User: The target is human Hikeshi: MFGCLVAGRLVQTAAQQVAEDKFVFDLPDYESINHVVVFMLGTIPFPEGMGGSVYFSYPDSNGMPVWQLLGFVTNGKPSAIFKISGLKSGEGSQHPFGAMNIVRTPSVAQIGISVELLDSMAQQTPVGNAAVSSVDSFTQFTQKMLDNFYNFASSFAVSQAQMTPSPSEMFIPANVVLKWYENFQRRLAQNPLFW

The starting design is a 97-residue minibinder: SDRERLIIKAKFAARWLRLALELARQGNTEEAKLAIEFAIRLLRRIEELATTPEEEEIVEQAIEAAQEALQLLEQGKPDEVEEILQEAIELLEELIQ

Modelled complex:
Amino acid sequence: MFGCLVAGRLVQTAAQQVAEDKFVFDLPDYESINHVVVFMLGTIPFPEGMGGSVYFSYPDSNGMPVWQLLGFVTNGKPSAIFKISGLKSGEGSQHPFGAMNIVRTPSVAQIGISVELLDSMAQQTPVGNAAVSSVDSFTQFTQKMLDNFYNFASSFAVSQAQMTPSPSEMFIPANVVLKWYENFQRRLAQNPLFW
Amino acid sequence: SDRERLIIKAKFAARWLRLALELARQGNTEEAKLAIEFAIRLLRRIEELATTPEEEEIVEQAIEAAQEALQLLEQGKPDEVEEILQEAIELLEELIQ
């Protein structure tokens, strides 16, 4: 139902469902993360009158989770970019994740999504400076990812004379997608912000 | 209380089933199945919260109806799913009372 994206990392599409109405993504090495994109995967909307409250959780100096409300995703706003770089010493928010102990290690934070009534969400106030325009930043990231893939794949293109008798067709060797994926992952491991 | 938590979950389950009904009417069969699966997870939690034989009977019937709706969608019979989903929704509305 939900996706979570950090620039320079693989998109997460398999949220851990921690309750029937609560979903969690782990963010390892969260101290290096400045922004997080939370989005709906697409084909299943929220039921009428419902939406998602989005929280960020990090371990405090005692390893206890501190939860902060970042904002919302709804059928009318199905994606949002949240700035988390300034939240790692902020005041905790009221949150519905209650008695759940989800702190794993000192370097792992979490994104929590709670499916709630829109009326309940309207009574909540996100922490300041968390919301960022999702359109411009998401479009820029998407364009950079497309350019990176196109430039990599096109460097392996072969002429039609080398592959088939059809002179107007170009071919890409079947393993190019895998080579791109492995190279992209390796570059991310060296520098999560290379893009 | 357990009863208050049961009512909230029954309201959420009913909303998921209404979404499933709408998706099935649109021919969006795979999406309808997913919405029913979310509803079934809520129904199983309601089953754990039920404290009276009446509540237990109603939620058991609702689970059976939701599971039958999934099976009909898998058989490519979306027109037959509407009545079963309406029955499940009515059972949940009875729990809320």

How does it sit on the target?

Advisor: All structures and outcomes here are computed predictions, so real binding may differ. On the binder's first helix, Phe12 lies against the target's Met50 and Leu117. Arg15 touches both, along with target Pro47, and hydrogen-bonds to the backbone of target Glu48. Binder Trp16 meets the target's Met1, Ile44 and Pro47, Leu19 rests on its Pro45 and Pro47, and Lys9 forms a salt bridge with its Glu20.

On the binder's second helix, Leu34 touches target Ile44, Phe38 meets target Phe23 and Ile44, and Leu42 and Arg45 lie against target Glu20.

User: What happens with tyrosine in place of Leu19, the binder residue resting on the target's Pro45 and Pro47?

Advisor: The design ranks about the same, so the starting design remains the current lead. The binder adopts a different pose, in which Tyr19 only grazes target Ala131. The larger ring may be awkward to fit against the proline loop in this design, and the alternative placement offers no predicted advantage.

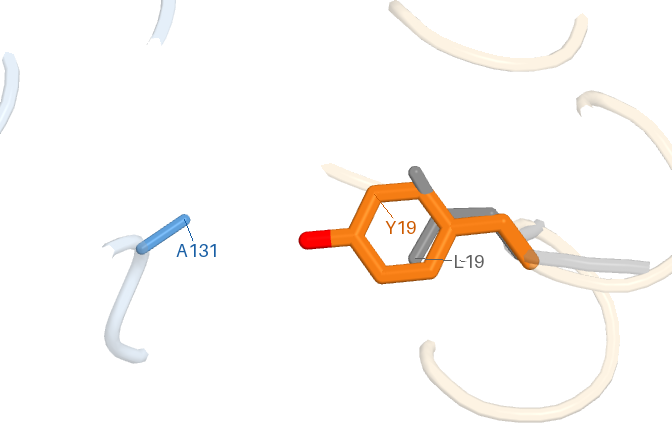
Tyrosine (orange) in place of Leu19 (gray), with target Ala131 (blue) and the old binder laid onto the new pose. Dashes in these pictures mark polar contacts in a single prediction; the text counts only contacts that most of the models share.

User: Binder Leu42 lies against target Glu20. What about aspartate in place of Leu42?

Advisor: That ranks worse, and the mutation is dropped. The binder cannot be placed reliably, so its new contacts are unknown. A plausible reason is repulsion between the aspartate and the target's glutamate, both negatively charged.

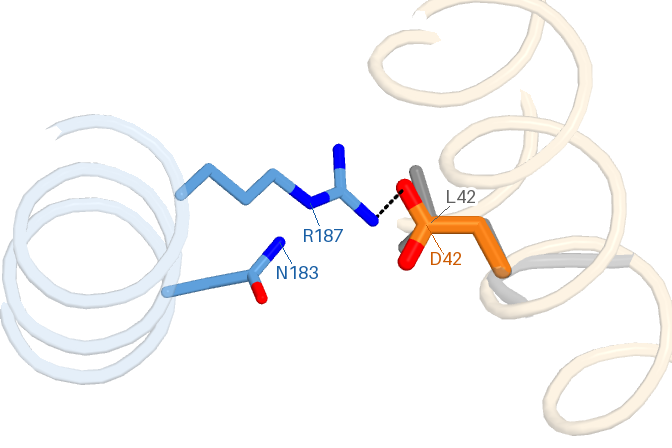
Aspartate in place of Leu42, with target Asn183 and Arg187 and the old binder overlaid on the new pose.

User: And tyrosine in place of Phe12, which touches the target's Met50 and Leu117?

Advisor: The modelled interface improves, and this design becomes the current lead. Tyr12 keeps the same partners. Elsewhere, binder Lys9 gains a salt bridge with target Asp21, while binder Leu34 loses touch with target Ile44. The added hydroxyl has no evident hydrogen bond to the target, so the benefit may come from a small shift in how the helix sits.

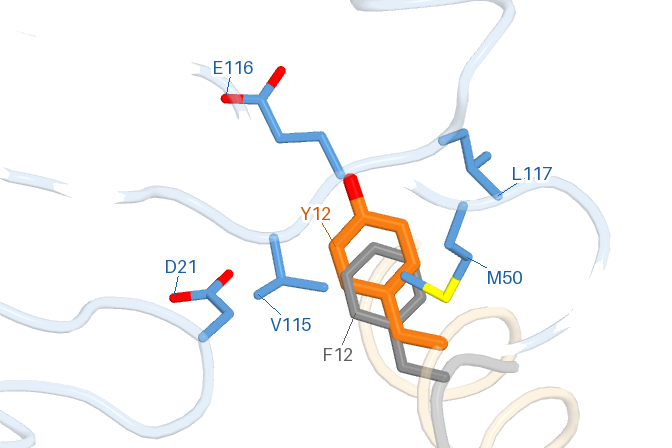
Tyrosine in place of Phe12, among target Asp21, Met50, Val115, Glu116 and Leu117.

User: In the current lead, Trp16 touches target Met1, Ile44 and Pro47, and Leu19 touches target Ile44, Pro45 and Pro47. What about tyrosine in place of Trp16 with methionine in place of Leu19?

Advisor: The pair is predicted to destabilize the complex greatly and is not kept. No dependable pose emerges. Tyrosine offers less nonpolar surface than tryptophan, and methionine is more flexible than leucine, so the fit against the target's loop probably suffers. Either mutation, or both, could be responsible.

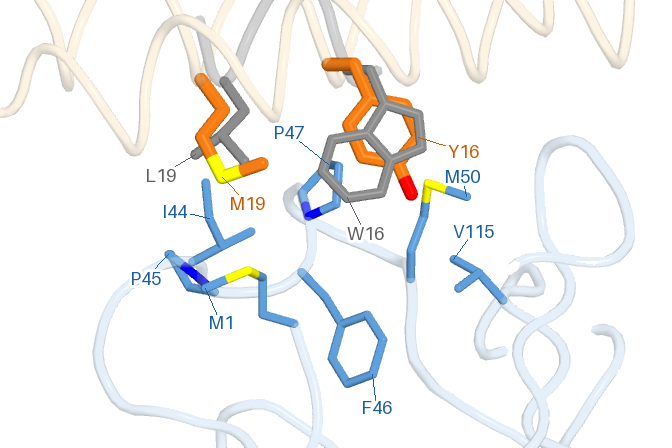
Tyrosine in place of Trp16 and methionine in place of Leu19, with target residues including Met1, Ile44, Pro45, Pro47 and Met50.

User: Binder Arg15 hydrogen-bonds to the target's Glu48 backbone and lies along its Pro47, Met50 and Leu117, while binder Phe38 now touches target Met1 and Phe23. How does serine in place of Arg15 fare alongside tyrosine in place of Phe38?

Advisor: It ranks far worse, and the current lead stands. The binder's position again becomes uncertain. Serine is probably too short to replace arginine's hydrogen bond and packing, and the tyrosine may bring a hydroxyl into nonpolar surroundings. This design cannot separate the two effects.

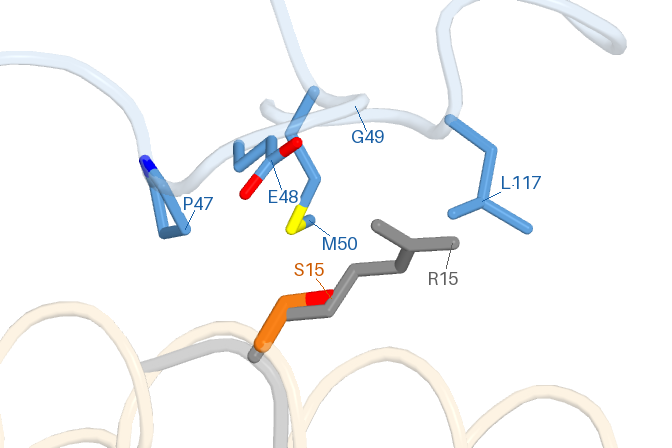
Serine in place of Arg15, with target Pro47, Glu48, Gly49, Met50 and Leu117.

User: What about glutamine in place of Arg5, which has no consistent target contact, and methionine in place of Tyr12, which sits on target Met50 and Leu117?

Advisor: This design outperforms the current lead in silico by a wide margin, and both mutations are carried forward. Gln5 has no lasting contact either, and Met12 keeps the tyrosine's partners. Binder Lys11 now reaches target Leu117, and binder Trp16 reaches target Met50. A flexible methionine may let the helix settle more snugly than a ring does, but removing the charge at position 5 could matter too, so neither gets sole credit.

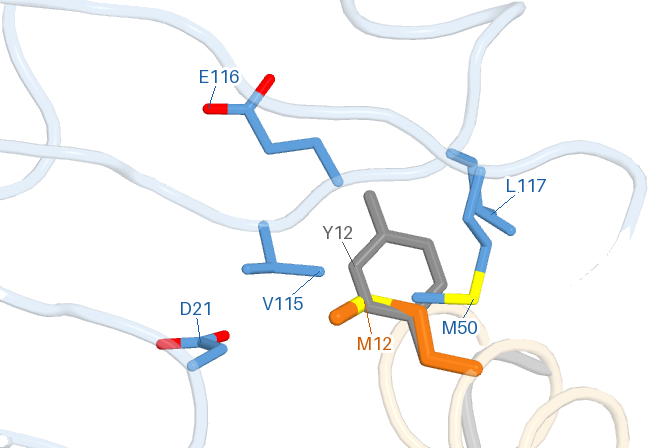
Methionine in place of Tyr12, with target Asp21, Met50, Val115, Glu116 and Leu117 and the old binder laid onto the new pose.

User: Suppose there is arginine in place of Gln5, which lacks a regular partner, and isoleucine in place of Leu19, which covers target Ile44, Pro45 and Pro47.

Advisor: The modelled interface deteriorates sharply, and neither mutation stays. The binder changes pose, with Ile19 against target Val132 and Arg5 still unpartnered. Isoleucine branches closer to the backbone and may fit the loop less well than leucine, though the returning arginine may share the blame.

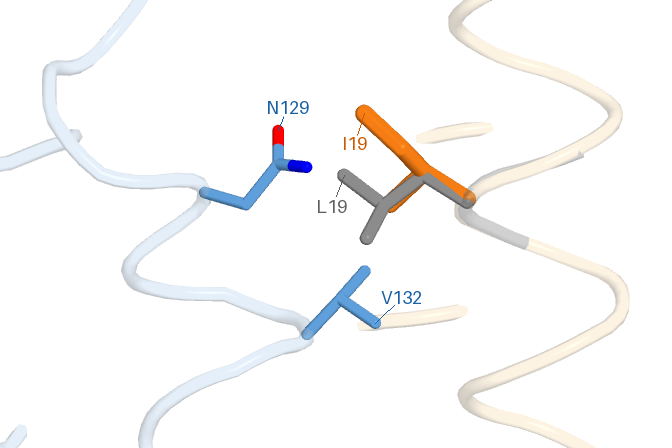
Isoleucine in place of Leu19, with target Asn129 and Val132 and the old binder overlaid on the new pose.

User: What if that same arginine in place of Gln5 comes with tryptophan in place of Leu42, the neighbor of target Glu20?

Advisor: The combination is predicted to be very harmful and is discarded. Trp42 touches target Glu20 and Asp21, and binder Phe38 gains target Gln17, while Arg5 has no stable contact. However, binder Lys9 loses its salt bridge to target Asp21, Lys11 comes off target Leu117, and Arg15 comes off target Pro47. The bulky ring may displace the first helix, although its effect is not isolated from the arginine's.

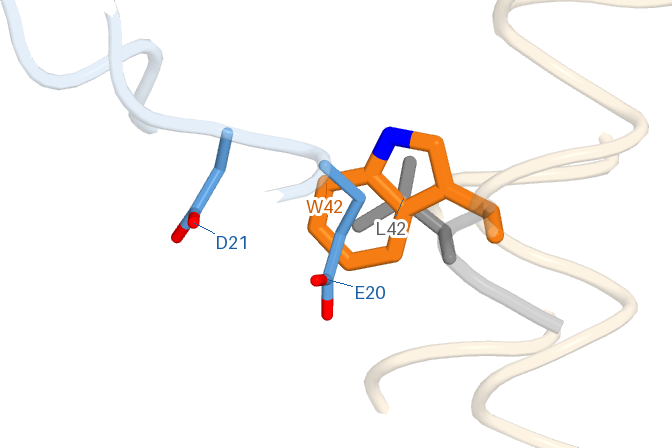
Tryptophan in place of Leu42, with target Glu20 and Asp21.

User: And arginine in place of Gln5 with tryptophan in place of Lys11, which leans on target Leu117?

Advisor: This ranks far worse, leaving the current lead unchanged. There is no trustworthy pose from which to read contacts. Tryptophan may be too bulky where the slender lysine fits. Yet every design that restores Arg5 falls far behind, so the arginine itself may be the common cause, for reasons its contacts do not reveal.

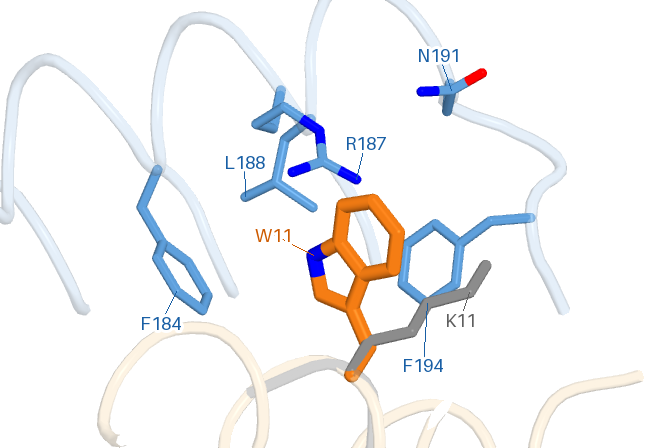
Tryptophan in place of Lys11, with target Phe184, Arg187, Leu188, Asn191 and Phe194 and the old binder laid onto the new pose.

User: Binder Glu31 just brushes target Thr43 and Ile44. What does alanine in place of Glu31 do?

Advisor: It is predicted to be harmless, ranking about level with the current lead, which stays. Ala31 brushes the same residues, suggesting that the glutamate contributes little at this edge of the interface.

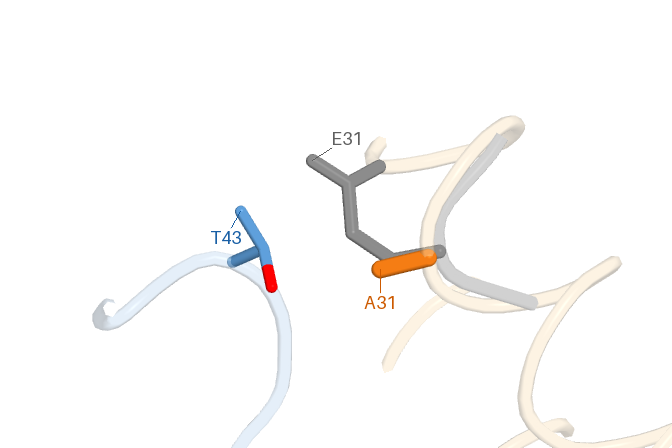
Alanine in place of Glu31, with target Thr43.

User: Now take alanine in place of Glu31 together with glutamate in place of Gln5 and tyrosine in place of Ile8. Gln5 has no regular partner, and Ile8 only grazes target Leu117.

Advisor: The design ranks slightly better and becomes the current lead, with all three mutations. Tyr8 hydrogen-bonds to target Glu116 and the backbone of target Leu117, and lies against the target's Leu117 and Ser120. Ala31 remains peripheral, while Glu5 sits near the like charge of target Glu20. The tyrosine's reach and hydroxyl plausibly help, perhaps partly offset by that repulsion, but no design tests it alone.

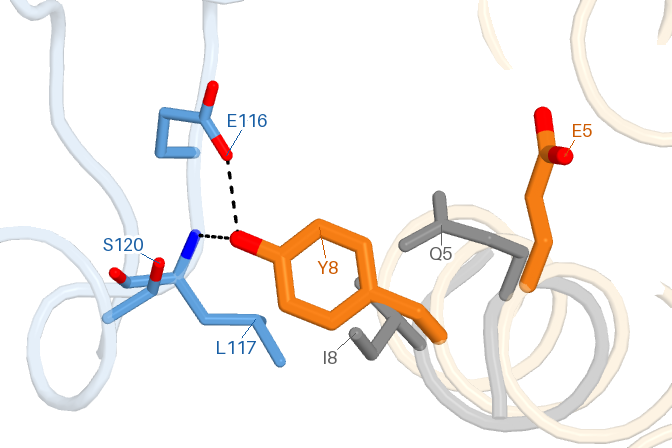
Tyrosine in place of Ile8 and glutamate in place of Gln5, with target Glu116, Leu117 and Ser120.

User: Binder Met12 now touches target Met50, Glu116 and Leu117. How about leucine in place of Met12?

Advisor: It performs about equally in silico, and methionine is retained. Leu12 keeps target Met50 and Leu117 but not Glu116. Binder Tyr8 loses its hydrogen bond to target Glu116 and its contact with Ser120, while binder Arg15 gains target Leu117 and Phe38 gains target Gln17. These changes may roughly cancel, with either nonpolar side chain suiting the patch.

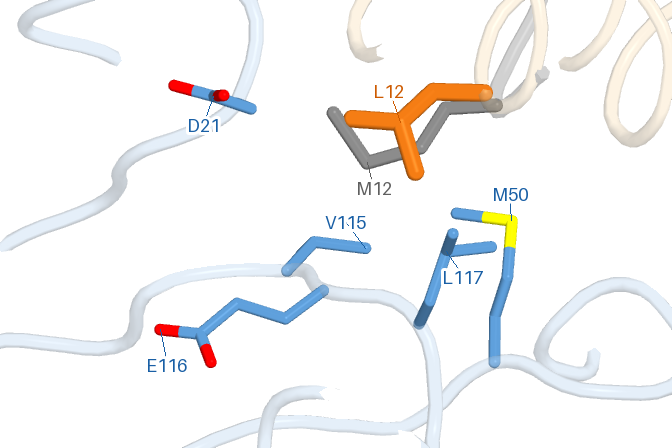
Leucine in place of Met12, among target Asp21, Met50, Val115, Glu116 and Leu117.

User: What about leucine in place of Arg15 and tyrosine in place of Leu19? The arginine contacts the target's Pro47, Met50 and Glu48 backbone, and Leu19 covers its Ile44, Pro45 and Pro47.

Advisor: The design underperforms in silico and is set aside. Tyr19 keeps the same loop partners, but Leu15 touches only target Met50. Binder Leu23 also loses a contact with target Ile44, and binder Arg41 a hydrogen bond to target Gln17. Leucine's side chain cannot hydrogen-bond to the loop, which may explain the decline. Tyr19 alone is about neutral in the starting design, but in another pose, so it cannot be cleared here.

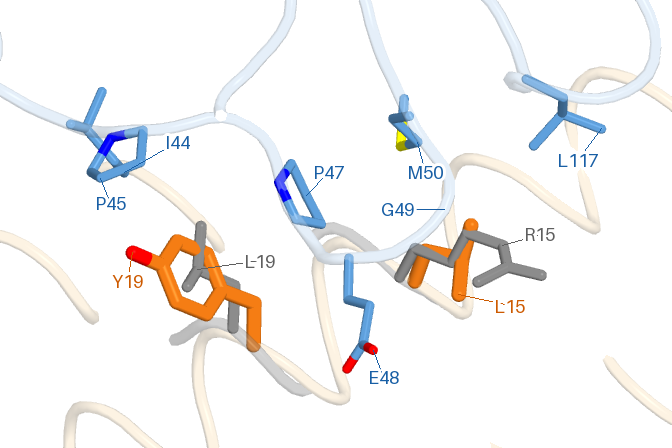
Leucine in place of Arg15 and tyrosine in place of Leu19, with target residues including Ile44, Pro45, Pro47, Glu48 and Met50.

User: And tyrosine in place of Glu4, a binder residue with no persistent target contact?

Advisor: The ranking hardly moves, and the mutation is not adopted. Tyr4 finds no partner either, probably because it lies too far from the target.

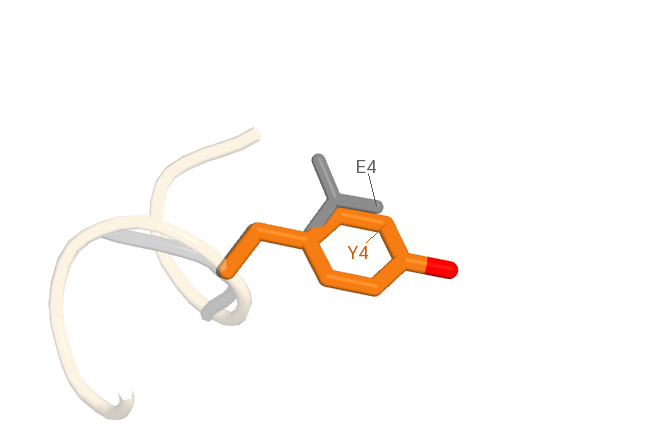
Tyrosine in place of Glu4, with no target residue near enough to be drawn.

User: Which design is best overall?

Advisor: It is the one with glutamate in place of Arg5, tyrosine in place of Ile8, methionine in place of Phe12 and alanine in place of Glu31: SDREELIYKAKMAARWLRLALELARQGNTEAAKLAIEFAIRLLRRIEELATTPEEEEIVEQAIEAAQEALQLLEQGKPDEVEEILQEAIELLEELIQ

It ranks far better than the start, and its interface is predicted with confidence.

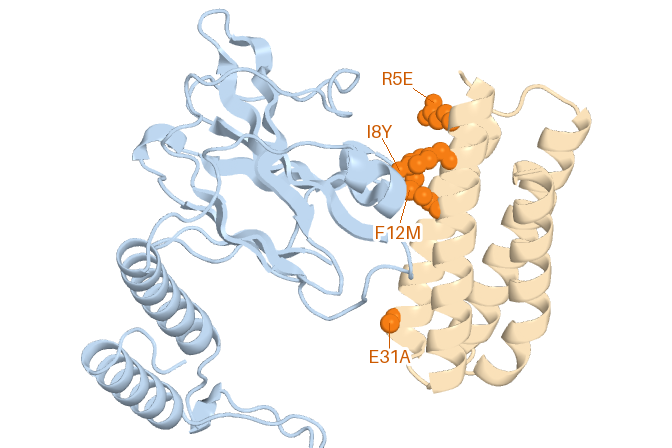
The whole final complex, with the target pale blue, the binder pale orange and the side chains that differ from the start as orange spheres.

User: What does this target want from a binder?

Advisor: The predictions favor a first helix that covers the target's Ile44, Pro45, Pro47, Met50 and Leu117 with nonpolar surface: methionine or leucine at binder position 12, tryptophan at 16 and leucine at 19. Around these, they favor side chains with reach and polar tips, namely Arg15 for the target's Glu48 backbone, Lys9 for its Glu20 and Asp21, and probably Tyr8 for its Glu116 and Leu117 backbone. On the second helix, the best design keeps Phe38 against target Met1 and Phe23, Arg41 bonded to target Gln17, and Leu42 beside target Glu20. Binder positions 4 and 31 appear tolerant.

The predictions disfavor aspartate at binder position 42. With less certainty, because these mutations come in pairs, they also argue against arginine at 5, tryptophan at 11 or 42, shortening Arg15, and disturbing the packing of Trp16, Leu19 and Phe38.